Client: My target is an ArsR family transcriptional regulator from Bacillales: MKIPYHPPIESVSFTKVLQALSEPNRVKIIRCLDESGENNCTTYTLRLMLPKSTVSHHIKVLREAGLIQAKIVGKEHFYSLRREEINEKFPGLLDTVIGIEEEDI

The starting design is a 71-residue minibinder: SKAAAQARPLFEMPLSFLRGSPQKQRDMKEEYDRVMAEEEAAGSGKSGLQIFMKIARRFIAVVERREAAQQ

The predicted pose of the binder on its target:
Amino acid sequence: MKIPYHPPIESVSFTKVLQALSEPNRVKIIRCLDESGENNCTTYTLRLMLPKSTVSHHIKVLREAGLIQAKIVGKEHFYSLRREEINEKFPGLLDTVIGIEEEDI
Amino acid sequence: SKAAAQARPLFEMPLSFLRGSPQKQRDMKEEYDRVMAEEEAAGSGKSGLQIFMKIARRFIAVVERREAAQQ
Repeated sequence: MKIPYHPPIESVSFTKVLQALSEPNRVKIIRCLDESGENNCTTYTLRLMLPKSTVSHHIKVLREAGLIQAKIVGKEHFYSLRREEINEKFPGLLDTVIGIEEEDI
Repeated sequence: SKAAAQARPLFEMPLSFLRGSPQKQRDMKEEYDRVMAEEEAAGSGKSGLQIFMKIARRFIAVVERREAAQQ
């Protein structure tokens, strides 16, 4: 059983977070996690109509930027926002990104 | 515009998010000002997210060019 890497919050940089959020599908994933809490990769494949490998890539970028964390239940990987840590380090960032109109994605 | 107002907090707050790098703070403000002027002049009607992504991508490109030049 592997725990996917995510950086300690102290090492999370705004530039890397901004880069991770500069792609529309990654913003859609963030909004999905905000709406429903924990989700697995299949949820995004169906909702975004993207290949599983493409969704997996987006998840990796978000995780390595420090925006999301993983939890392993059995053999499934579930993802959630690192909301408390990100809100403390970058106040207002997540709320602003989530609040932008959906049709703009 | 409404879209610009929605995006503004992300770019008016970056100074605190970039406090370890005065150069990146200047770069962010410069790209923010440039994109806002471009969108106003064009009357393009871009959404807040489209404006956010435009500013973000330009800022990142500036940072990457500067870092490459320092090598």

What does the site look like?

Consultant: The binder's first helix lies against target Phe14, Phe90, Pro91 and their neighbours. Its third helix covers target Leu18 through Val27 and reaches Ile100, Asp104 and Ile105 at the target's C-terminus. Every structure and binding effect here is a computed prediction, not a measurement.

Client: What happens with binder Leu49 to Phe?

Consultant: Leu49, in the third helix, touches target Val27, Ile100, Asp104 and Ile105. The substitution is predicted to stabilize the complex greatly, and this mutant becomes the working design. Phe49 keeps the three hydrophobic partners, probably filling the space between them better. Binder Ser47 and Gln50 gain hydrogen bonds to the backbone of target Asp104 and Ile105 respectively, while the first helix gives up contacts with target Gly92 and Thr96.

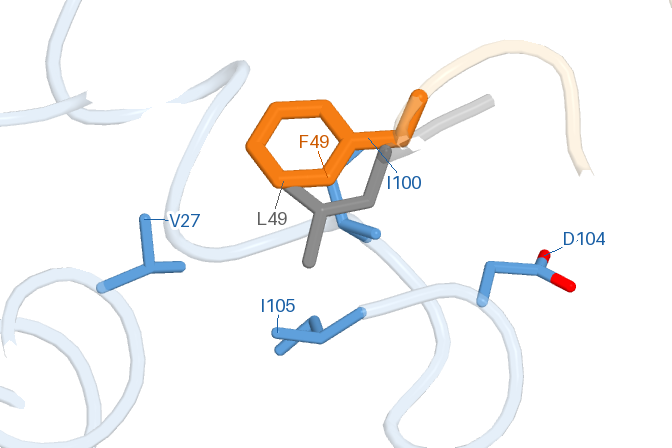
Binder Leu49 to Phe, with the old side chain gray, the new one orange, and target Val27, Ile100, Asp104 and Ile105 blue. Here and below, any dashes link polar atoms that lie close in one sampled model; the text follows the consensus of the predictions, so the two can differ.

Client: And binder Ala61 to Arg?

Consultant: Ala61 sits in the third helix without a lasting target contact. The predicted effect is neutral, so Ala stays. Arginine finds no steady partner either, which likely leaves its charge little to contribute.

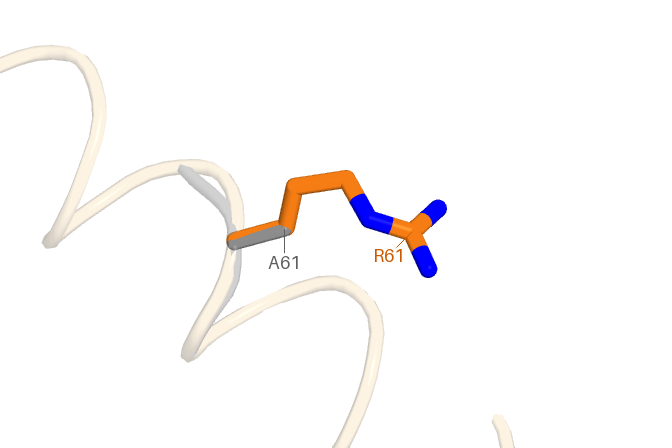
Binder Ala61 to Arg, with no target residue near enough to draw.

Client: What about binder Pro14 to Ser?

Consultant: This first-helix proline rests against target Phe14. The predicted effect is strongly positive, and Ser14 joins Phe49 in the working design. Serine touches the same ring, and binder Gln50 picks up a contact with target Asp104. That hardly explains so large a gain. Proline lacks the backbone NH that helices use for hydrogen bonding, so removing it may let this helix settle better.

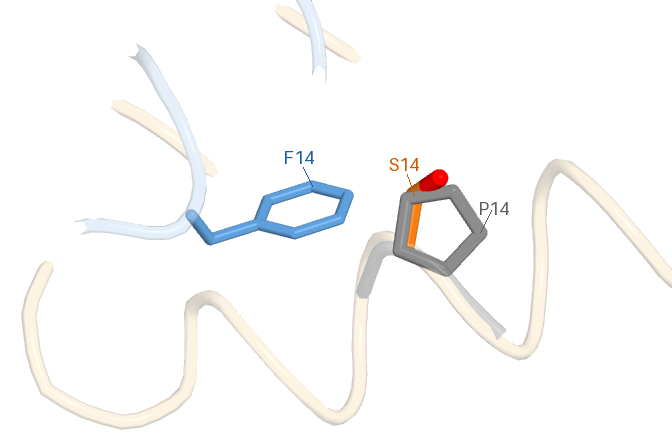
Binder Pro14 to Ser, beside target Phe14.

Client: How does binder Phe17 to Lys fare?

Consultant: From the first helix, Phe17 nestles among target Phe14, Phe90, Pro91 and Leu93. Lysine is predicted to destabilize the complex severely and is not kept. The mutant has no reliably modelled arrangement, so I cannot describe new contacts. Putting a charge in place of a ring in this nonpolar patch is presumably costly.

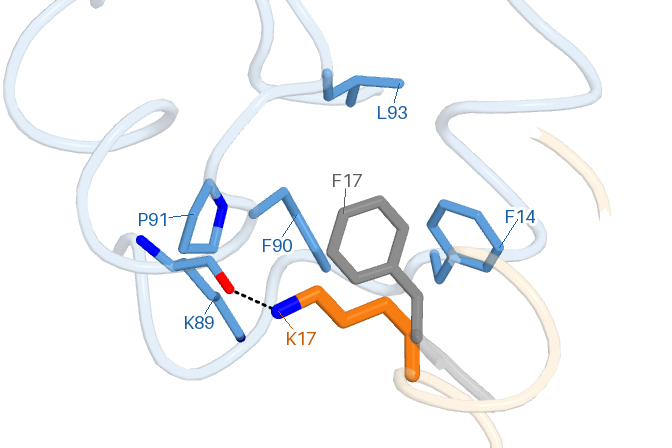
Binder Phe17 to Lys, with target Phe14, Lys89, Phe90, Pro91 and Leu93.

Client: What does binder Ser14 to Val do?

Consultant: Ser14 touches only target Phe14. Predicted stability is about the same, and serine remains. Valine reaches target Leu18 as well, and binder Met53 adds a contact with target Glu23. Since polar and nonpolar replacements do equally well, the earlier gain probably comes from losing proline.

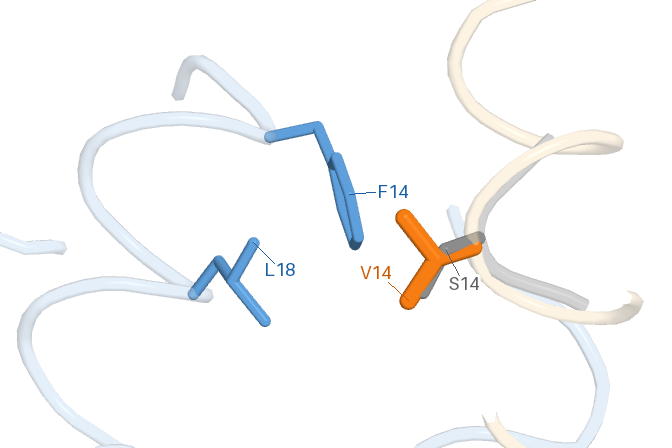
Binder Ser14 to Val, near target Phe14 and Leu18.

Client: And binder Ala56 to Leu?

Consultant: Ala56 points from the third helix at target Leu18. Here the predicted effect is strongly negative, so the working design keeps alanine. Leucine touches target Leu18 and Ser22, but binder Phe17 loses target Leu93, and binder Phe52 loses target Leu18. The extra bulk may wedge apart surfaces that a methyl group lets sit close together.

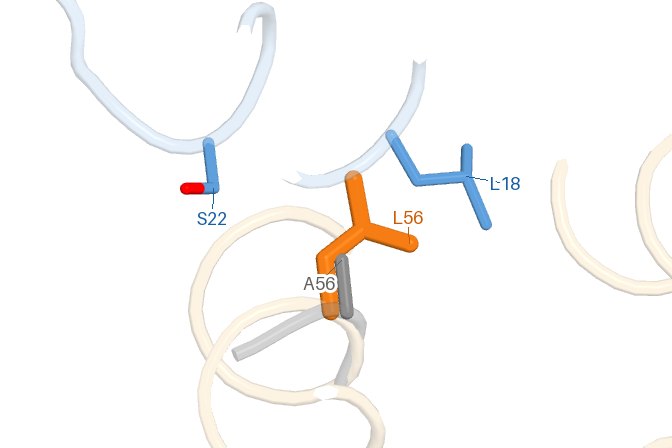
Binder Ala56 to Leu, with target Leu18 and Ser22.

Client: What about binder Ile60 to Gln?

Consultant: One helical turn further along, Ile60 contacts target Leu18 and Gln19. No real change in stability is predicted, and isoleucine stays. Glutamine retains only target Gln19, while binder Val63 meets target Thr15 and binder Met53 meets target Glu23. This position may be exposed enough to accept a polar group.

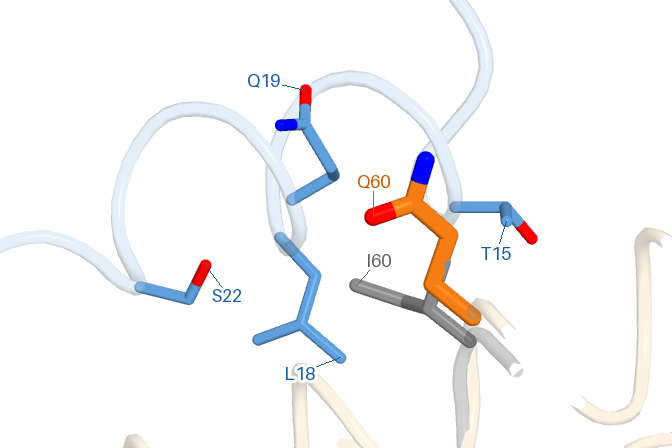
Binder Ile60 to Gln, with target Thr15, Leu18, Gln19 and Ser22.

Client: How about the binder's own Leu18 to Ile?

Consultant: That first-helix leucine leans on target Phe14. The substitution is predicted neither to stabilize nor to destabilize the complex, and is not carried forward. Isoleucine meets the same ring, suggesting that either branching pattern supplies enough hydrophobic surface.

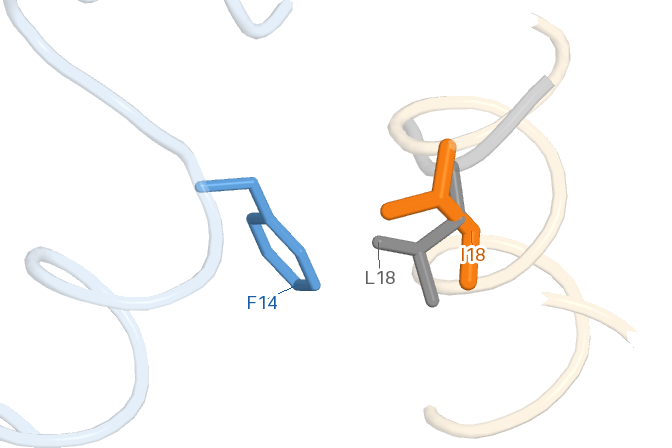
Binder Leu18 to Ile, next to target Phe14.

Client: What comes of binder Phe49 to Asp?

Consultant: Phe49 lies against target Val27, Ile100 and Ile105. A large destabilization is predicted, so phenylalanine stays. Aspartate only grazes target Thr96, Gly99 and Ile100. Contacts shift elsewhere too: binder Gln50 replaces binder Gln6 in hydrogen bonding to target Asp104, and binder Phe17 loses target Leu93. A short, charged side chain probably cannot cover the hydrophobic patch that leucine and phenylalanine both reach.

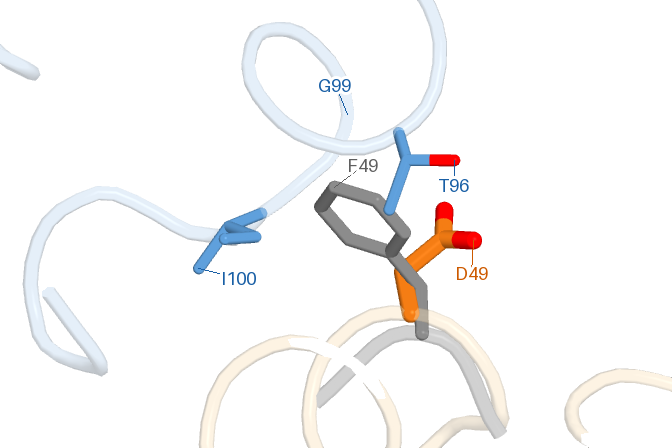
Binder Phe49 to Asp, with the old binder overlaid on the new pose, near target Thr96, Gly99 and Ile100.

Client: And binder Phe17 to Asp?

Consultant: The ring's partners are target Phe14, Phe90, Pro91 and Leu93. The predicted effect is negative and large, and the mutant is set aside. Aspartate still touches both target phenylalanines but misses Pro91 and Leu93. With either charge faring badly, the likely problem is lost nonpolar packing plus the cost of pulling a charged group out of water.

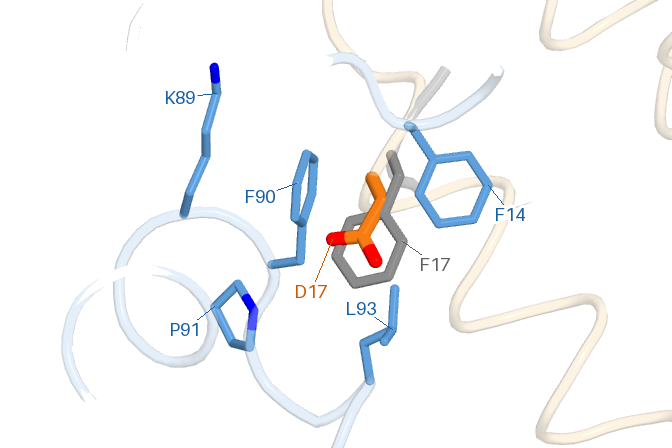
Binder Phe17 to Asp, among target Phe14, Lys89, Phe90, Pro91 and Leu93.

Client: What happens with binder Phe52 to Val?

Consultant: Phe52, in the third helix, contacts target Leu18. The complex is predicted to be about as stable as before, and Phe52 is retained. Valine makes no persistent target contact, while binder Met13 gains one with target Gly92. This ring apparently contributes little, despite sitting at the interface.

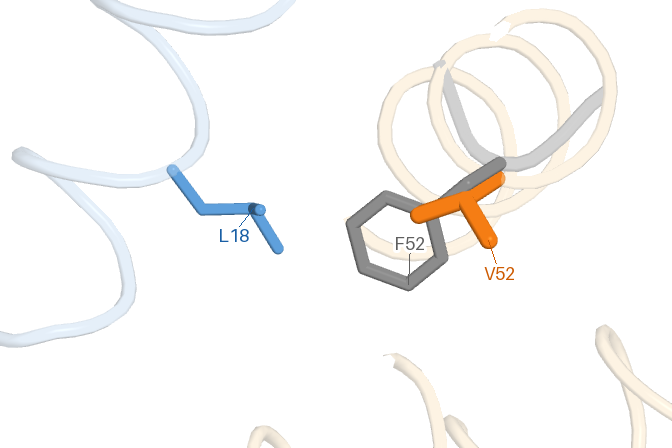
Binder Phe52 to Val, near target Leu18.

Client: What about binder Leu18 to Asp?

Consultant: The leucine's partner is target Phe14. Aspartate is predicted to destabilize the complex, though less than at binder positions 17 and 49, and is not adopted. It scarcely reaches the target ring. Given that isoleucine is tolerated, this position seems to need hydrophobic bulk more than a particular shape.

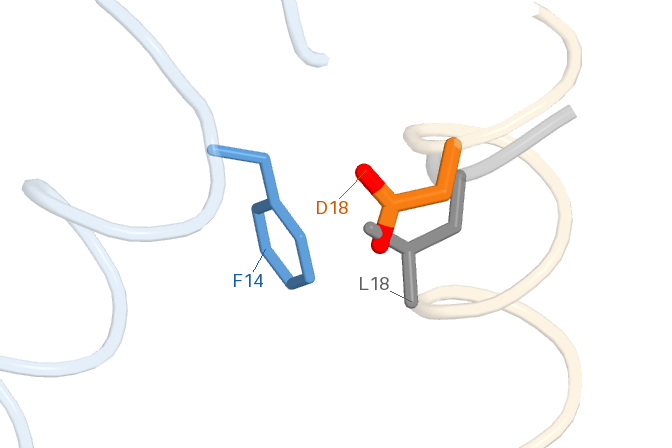
Binder Leu18 to Asp, beside target Phe14.

Client: How does binder Phe17 to Tyr fare?

Consultant: Phe17 again starts against target Phe14, Phe90, Pro91 and Leu93. The predicted effect is neutral, leaving the working design as it is. Tyrosine preserves those contacts and adds hydrogen bonds to the backbone of target Pro91 and Leu93. The ring seems to be what matters, and the new bonds may only repay the hydroxyl's lost bonds to water.

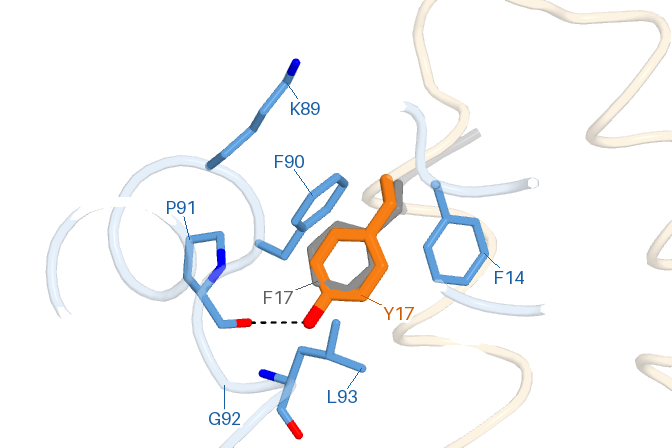
Binder Phe17 to Tyr, with target Phe14 and Lys89 through Leu93.

Client: And binder Gln50 to Lys?

Consultant: Gln50, in the third helix, touches target Asp104 and Ile105 and hydrogen bonds to the latter's backbone. Predicted stability holds level, so glutamine stays. Lysine keeps both contacts without that bond, while binder Leu10 and Met13 regain target Thr96 and Gly92 respectively. Attraction to the target's acidic tail may offset the missing bond, or the bond may be worth little.

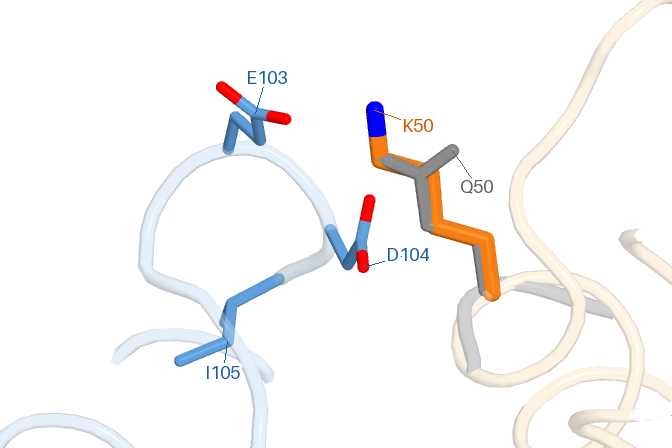
Binder Gln50 to Lys, alongside target Glu103, Asp104 and Ile105.

Client: What does binder Phe52 to Tyr do?

Consultant: Phe52 rests on target Leu18. No appreciable effect is predicted, and the substitution is left out. Tyrosine makes the same contact. Together with the valine mutant, this suggests a permissive position.

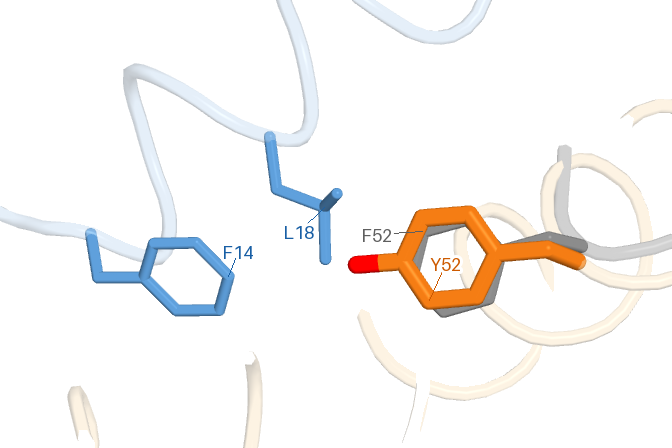
Binder Phe52 to Tyr, with target Phe14 and Leu18.

Client: How about binder Ser47 to Glu?

Consultant: Ser47, in the loop before the third helix, touches target Asp104 and hydrogen bonds to its backbone. The predicted effect is negative, so serine remains. Glutamate loses the bond and brings its negative charge close to that aspartate's. Binder Gln6 also loses its hydrogen bond to target Asp104, and binder Gln50 its packing against target Ile105. Repulsion and lost bonds probably both contribute.

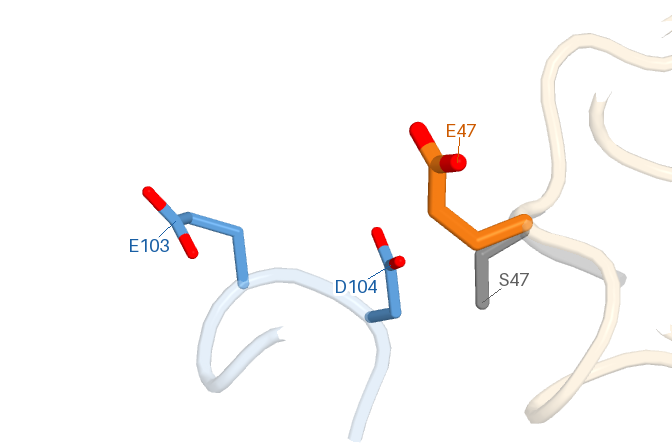
Binder Ser47 to Glu, near target Glu103 and Asp104.

Client: And binder Phe11 to Leu?

Consultant: Phe11, in the first helix, has no consistent target partner. The mutant's predicted stability is essentially unchanged, and Phe11 stays. Leucine likewise makes no lasting contact, which likely explains the indifference. Binder Phe52 slips off target Leu18, another sign that this contact is dispensable.

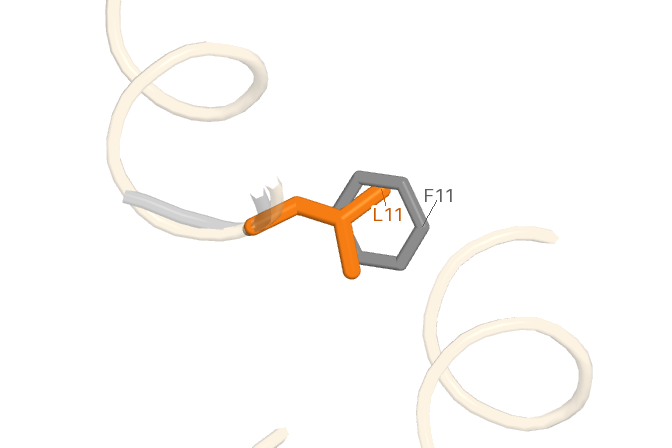
Binder Phe11 to Leu, with no target residue close enough to show.

Client: Which design is best overall?

Consultant: The one carrying Leu49 to Phe and Pro14 to Ser, which is predicted to form a far more stable complex than the starting design: SKAAAQARPLFEMSLSFLRGSPQKQRDMKEEYDRVMAEEEAAGSGKSGFQIFMKIARRFIAVVERREAAQQ

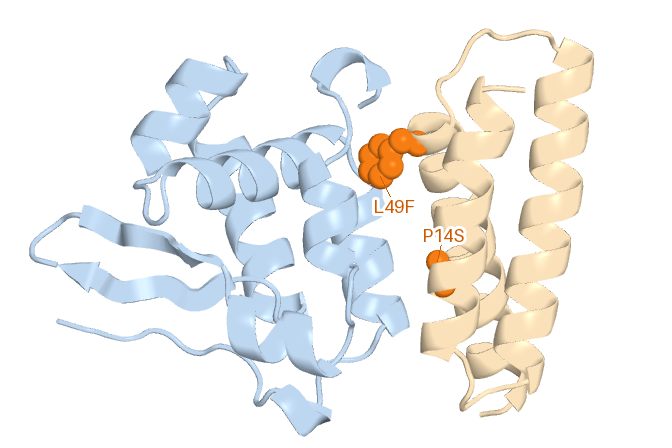
The final complex, with the target pale blue, the binder pale orange, and the substituted binder side chains Ser14 and Phe49 as orange spheres.

Client: So what does this target want from a binder?

Consultant: The predictions favor aromatic anchors on two hydrophobic patches. Binder position 17 takes Phe or Tyr against target Phe14, Phe90, Pro91 and Leu93. Binder position 49 does best with Phe against target Val27, Ile100 and Ile105.

Around those anchors, they favor Leu or Ile at binder position 18 and Ser or Val over Pro at binder position 14, both facing target Phe14. They also favor a small Ala56 against target Leu18, and Ser47 bonding to the backbone of target Asp104. Binder positions 11, 50, 52, 60 and 61 tolerate the substitutions tried, without predicted gain.

The things to avoid in the binder are a charge in place of either anchor, an acidic side chain at 18 or 47, and extra bulk at 56.